Side chains at the interface of a minibinder and Cmr5

A tyrosine on a loop stands out from an otherwise mostly helical binding site on Cmr5, a bacterial protein associated with the CRISPR type III-B/RAMP module. Cmr5 is the target here, and its partner is a designed minibinder of 93 residues. Every structure and every effect on binding comes from computational prediction, with nothing measured.

The target sequence is: MSQPPKQQDKRTIDQQRAAHAMKLINARKEMGPDAYKKYPSYVDGLPASIVMSGLGQACATLLAATRGKQNDPHRMLYDDLNAWMCQANTYSPYANKRDLLTAITEGTQRDYVRAQAEALAYLVWLKKFSQAFLKNPDAE

The starting binder sequence is: HFADLTEAENRRYARAGELLARAFARIRRERGRRNPALGRFLRIVIDSYRVNREDGVPPRYLFEQLQALAEQRQDAFANRRVNRLAERLAREV

The predicted pose of the binder on its target:
């Protein structure tokens, strides 16, 4: 499936990470804490899950925790990471893939090595903005 | 698939590799601290460095990635030597 031509982005890749993360966190903020529930807690823990278990296992665990519910906060987090890794980041080894976990299982070890570091770098911004702008019920 | 690295880009990668190796050696020396999350994190960074270089990814990607990762000050894998490495890379490379 082709996309319309993108205007060339002159921001650094890290500025692009921050801008994308802010956009997604603003969307979560607008839906309100009754809808996003413990999403901030899940964002807080995801980097460690990736480091200890790997990106693939961390993604699979998020999806398993949704138990098939489309509006589950675990799914929200998976979708937010998927959007960066597969759609917004043109340097990603998974650029233009429809689904992050599928891309991981079908792709190469070399792609996975690059993707794992990139996911951690992106989550720095997502976690910071989640902490700054969303209410975390577990922080009480 | 990226274009071949220029000579200047190869020099930047080589300098980054020296700094990574030096920082990692010091962290390993201090690892009587028993921090497996830190060890796994460093492996992720080093493996990414190797593959990005081999694939010809512009080295600014690595530096901006490391700079972002240095902001992980509250995670179990945070380490002040990683933070200093990112600062040195931004200054020197």

The binder meets the target mainly through its second and third helices. Helix 2 lies against target V51, V113, A117 and L120 and presents polar side chains to target R110 and R114. Helix 3 runs from the loop tyrosine, target Y91, to target K128. Each trial makes one mutation in the baseline, the best binder so far, and is judged against it.

Trial 1 makes D55E in helix 2, and the result is far inferior by the score. The aspartate forms a salt bridge with target R110, whereas the glutamate gives this up and rests against target V113. Binder F41 also loses its hydrophobic contacts, and binder D75 its salt bridge to target K127. Since the charge is unchanged, the extra methylene probably misplaces the carboxylate.

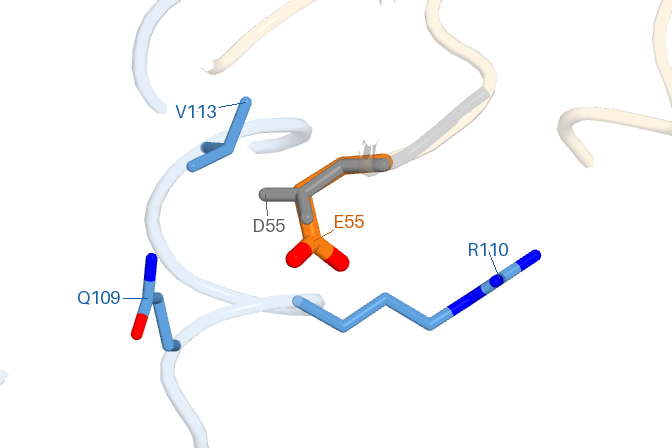
D55E near target Q109, R110 and V113, with the old binder overlaid on the new pose, the old side chain gray, the new one orange and target residues blue. The close-ups each come from a single predicted structure, whose polar contacts are dashed; the text goes by what most predictions agree on, which may be fewer bonds.

In trial 2, S48M brings a large predicted loss. The small serine in helix 2 only grazes target V113, R114 and A117. Methionine presses against A117, and although new polar contacts form elsewhere, binder F2 and P58 both leave target Y91. The longer side chain may act as a wedge where there is little room.

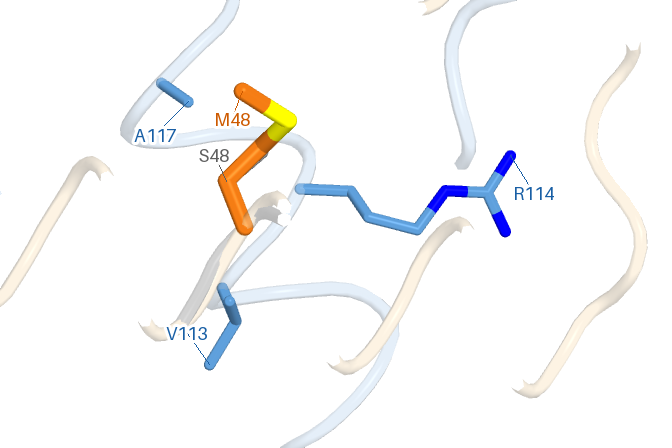
S48M beside target V113, R114 and A117.

Trial 3 tests V57R, which is superior by the score and becomes the baseline. The loop valine hardly reaches target R114, while the arginine lies against it. Binder F2 gains contact with target I13 and binder S48 with target V113, though binder V51 leaves V113 and binder E64 loses a hydrogen bond to the backbone of target D14. Arginines can stack despite their like charges, and the added packing may outweigh the repulsion here.

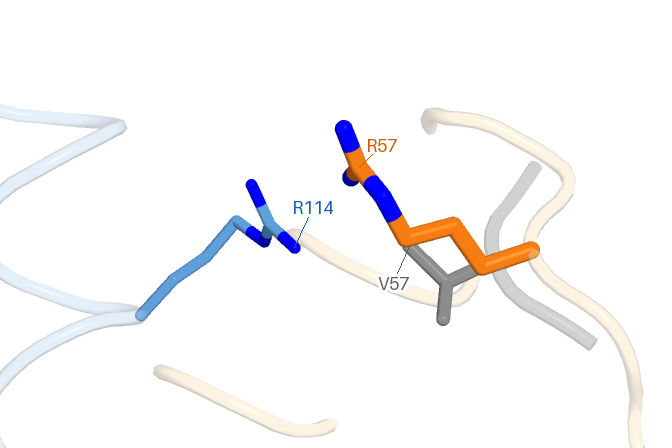
V57R next to target R114.

F2L, in trial 4, leaves the score essentially unchanged. The loop phenylalanine touches target I13 and Y91. Leucine keeps only Y91, while binder V51 regains target V113. A smaller hydrophobic group seems adequate, but the mutation is not carried forward.

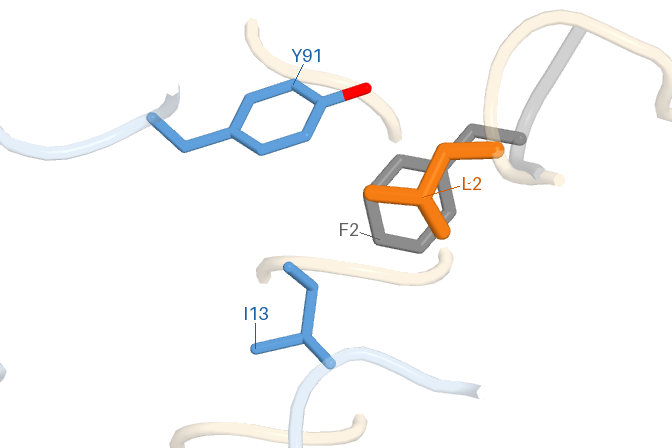
F2L with target I13 and Y91.

Trial 5 introduces A3D, with no appreciable predicted gain or loss. Neither residue makes lasting contact with the target from this loop, so the new charge presumably faces solvent. The baseline keeps alanine.

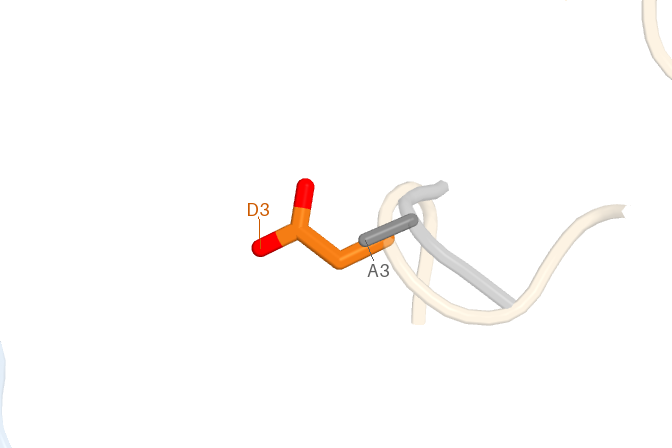
A3D, with no target residue near enough to be drawn.

With A37E, trial 6 scores about level with the baseline. The alanine in helix 2 skims target V51 and M52, and the longer glutamate settles against M52. Elsewhere, binder V51 regains target V113 and binder F77 loses target P47. These small changes may cancel, and the mutation is set aside.

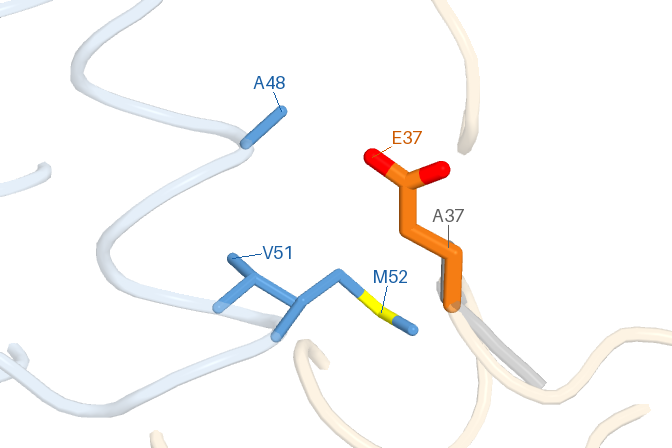
A37E near target A48, V51 and M52.

Trial 7 makes D4L, which is neutral by the score. The loop aspartate has only a glancing contact with target K10, and leucine finds no regular partner. Despite the opposite charges, the original pairing apparently contributes little. The baseline is unchanged.

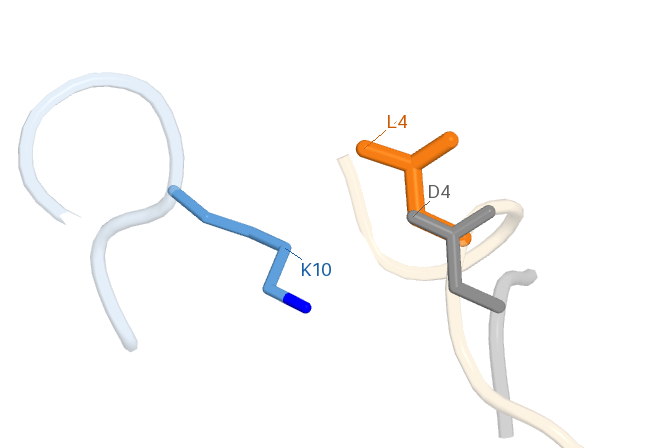
D4L and target K10.

In trial 8, Y61S gives a large predicted loss. The tyrosine in helix 3 lies against target I13 and Y91, and with serine in its place the binder cannot be positioned reliably. Serine keeps a hydroxyl but lacks the ring, which suggests that the broad aromatic surface helps anchor this end of the interface.

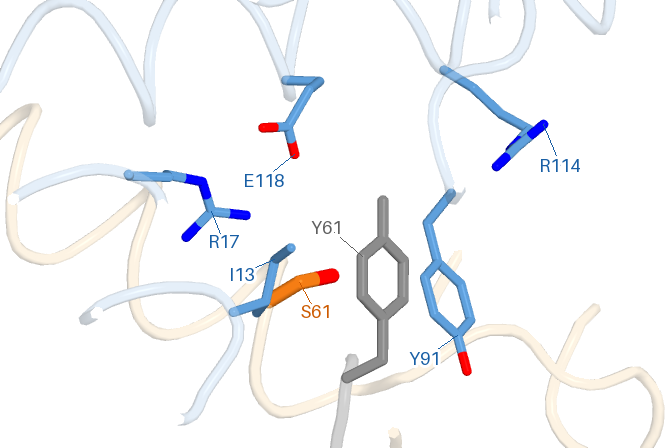
Y61S overlaid on the earlier design's pose, among target I13, R17, Y91, R114 and E118.

Trial 9 introduces Q72Y, a predicted gain that joins V57R in the baseline. From the loop after helix 3, glutamine touches only target V124. Tyrosine spans target P47, L120 and V124 and hydrogen bonds to the backbone of L120 and V124. A ring with a polar tip plausibly suits this hydrophobic patch with accessible backbone, enough to offset binder I44 slipping off target V51 and binder R57 no longer lying against target R114.

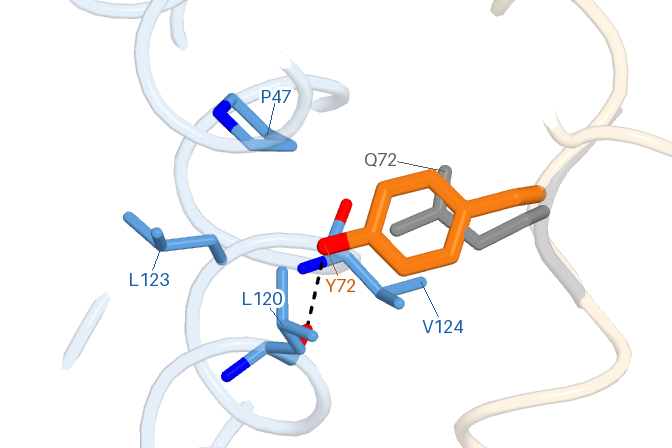
Q72Y with target P47, L120, L123 and V124.

L69F, in trial 10, is far inferior by the score. The leucine in helix 3 sits against target L120 and A121, and phenylalanine adds target A117. However, binder Y72 and F77 both lose target P47, and binder S48 loses target V113. The rigid ring probably props the surfaces apart, so a local contact comes at the expense of the wider fit.

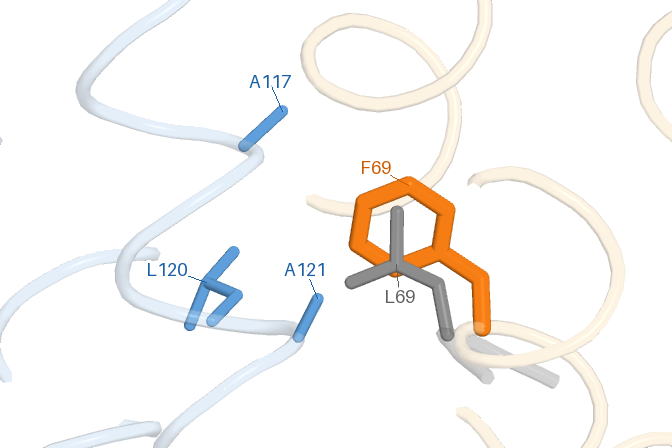
L69F facing target A117, L120 and A121.

Trial 11 makes V51Y in the binder's helix 2, and the outcome is a predicted loss. Both side chains touch target R110, V113 and R114. With tyrosine, binder D55 gains a salt bridge to target R114 but approaches the like charge of target D111, and binder Y72 loses much of its hold on target L120 and V124. The added bulk seems to shift the binder while reaching no new partner itself.

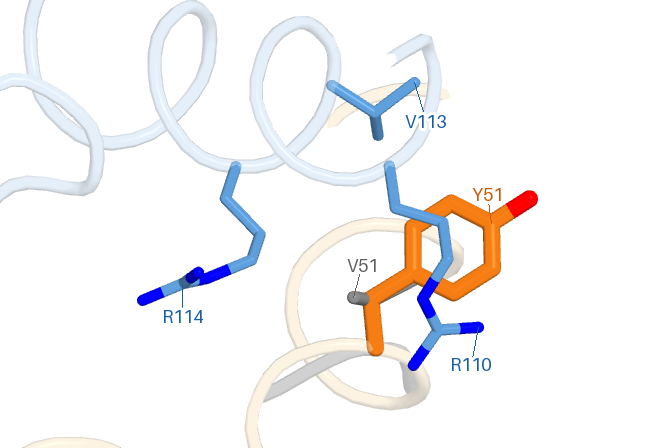
Binder V51Y against target R110, V113 and R114.

In trial 12, E54N is inferior by the score. The glutamate in helix 2 forms a salt bridge with target R110, which the shorter, neutral asparagine scarcely reaches. Binder Y72 also trades its packing against target L120 and V124 for target V51 and loses its hydrogen bond to L120. Lost charge or lost length could be responsible, and this mutation alone cannot separate them.

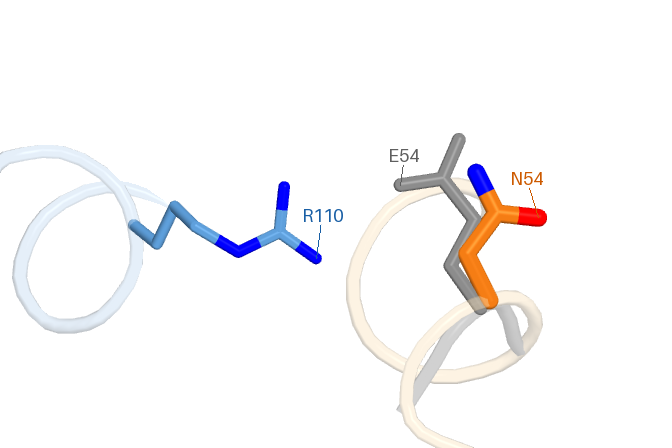
E54N beside target R110.

Trial 13 tests N52R and shows a large predicted loss. The asparagine in helix 2 lies against target R114 and hydrogen bonds to it, whereas the variant yields no trustworthy model of the complex. Arginine replaces a compact hydrogen bond acceptor with a long, positive donor, so crowding and repulsion are likely causes. The loop at binder position 57 may give an arginine freedom that this helical position lacks.

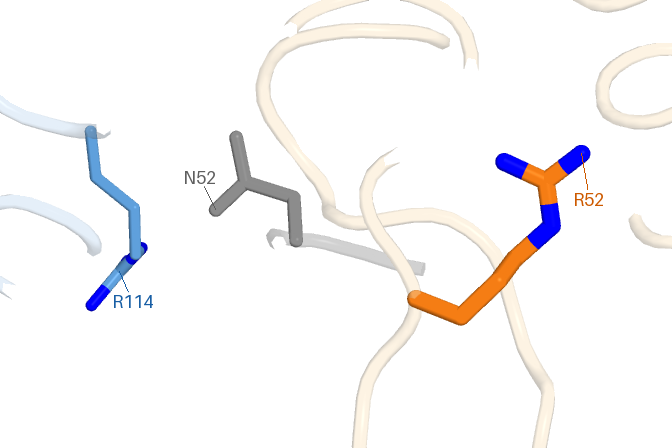
N52R overlaid on the earlier design's pose, next to target R114.

E54Q, in trial 14, is on a par with the baseline by the score and is not adopted. The salt bridge to target R110 becomes a hydrogen bond, and the other contacts persist. Glutamine is neutral like asparagine but as long as glutamate, so reach appears to matter more than charge at this position.

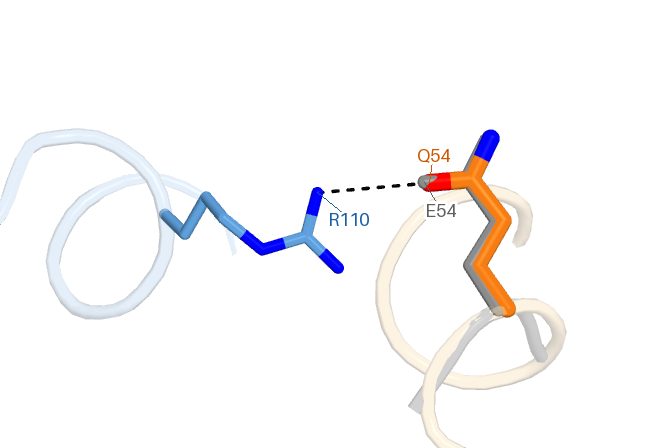
E54Q beside target R110.

Trial 15 makes D55G, which proves far inferior by the score. Glycine cannot replace the salt bridge to target R110, and farther away binder Y72 loses target L120 and binder D75 loses target K127. Glycine may also loosen helix 2. Together with D55E, this suggests a need for a carboxylate held at the distance that aspartate provides.

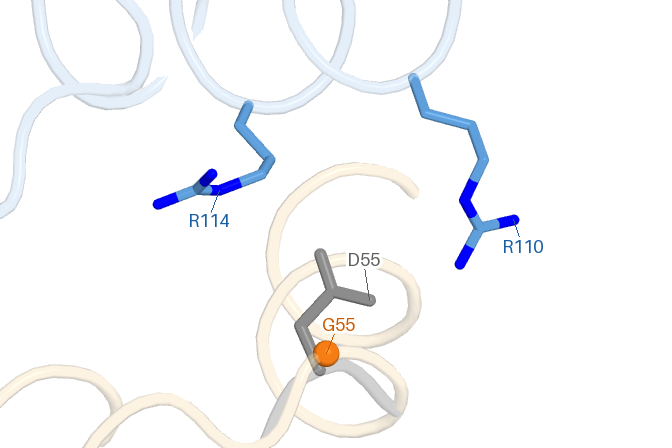
D55G near target R110 and R114.

In trial 16, Y72M produces a predicted loss. Methionine still covers target P47, L120 and V124, but the hydrogen bonds to the target backbone disappear. Binder D75 also loses its salt bridge to target K127, and binder R73 comes near the like charge of target K128. Hydrophobic contact alone thus seems to supply only part of what tyrosine offers.

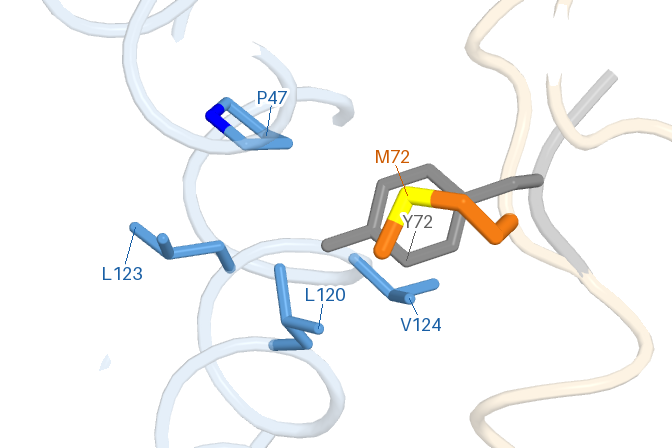
Y72M with target P47, L120, L123 and V124.

The best design overall is the one from trial 9, carrying V57R and Q72Y. It is far superior to the starting binder by the score, and its interface is predicted with confidence.

Its sequence is: HFADLTEAENRRYARAGELLARAFARIRRERGRRNPALGRFLRIVIDSYRVNREDGRPPRYLFEQLQALAEYRQDAFANRRVNRLAERLAREV

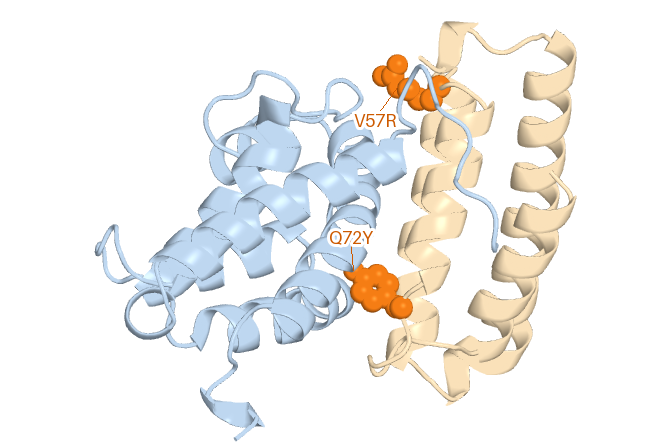
The whole final complex, with the target pale blue, the binder pale orange and the side chains of V57R and Q72Y as orange spheres.

For this target, the predictions favor a binder with tyrosines at two separate patches: Y61 against target I13 and Y91, and Y72 across target P47, L120 and V124, where it also bonds to the backbone. Along the target helix they favor the modest bulk of binder S48, V51 and L69, since the larger replacement tried at each brings a predicted loss. Binder F41, I44 and F77 add hydrophobic contact in the model, although no trial tests them.

Around target R110 and R114, the predictions favor aspartate at binder position 55, a hydrogen bond acceptor with the reach of glutamate or glutamine at 54, the compact asparagine at 52, and arginine in the loop at 57. Binder positions 2, 3, 4 and 37 tolerate the mutations tried without predicted benefit. The changes to avoid are crowding the closely fitted helices, removing either tyrosine ring, shortening position 54, lengthening or removing the side chain at 55, and placing arginine at 52.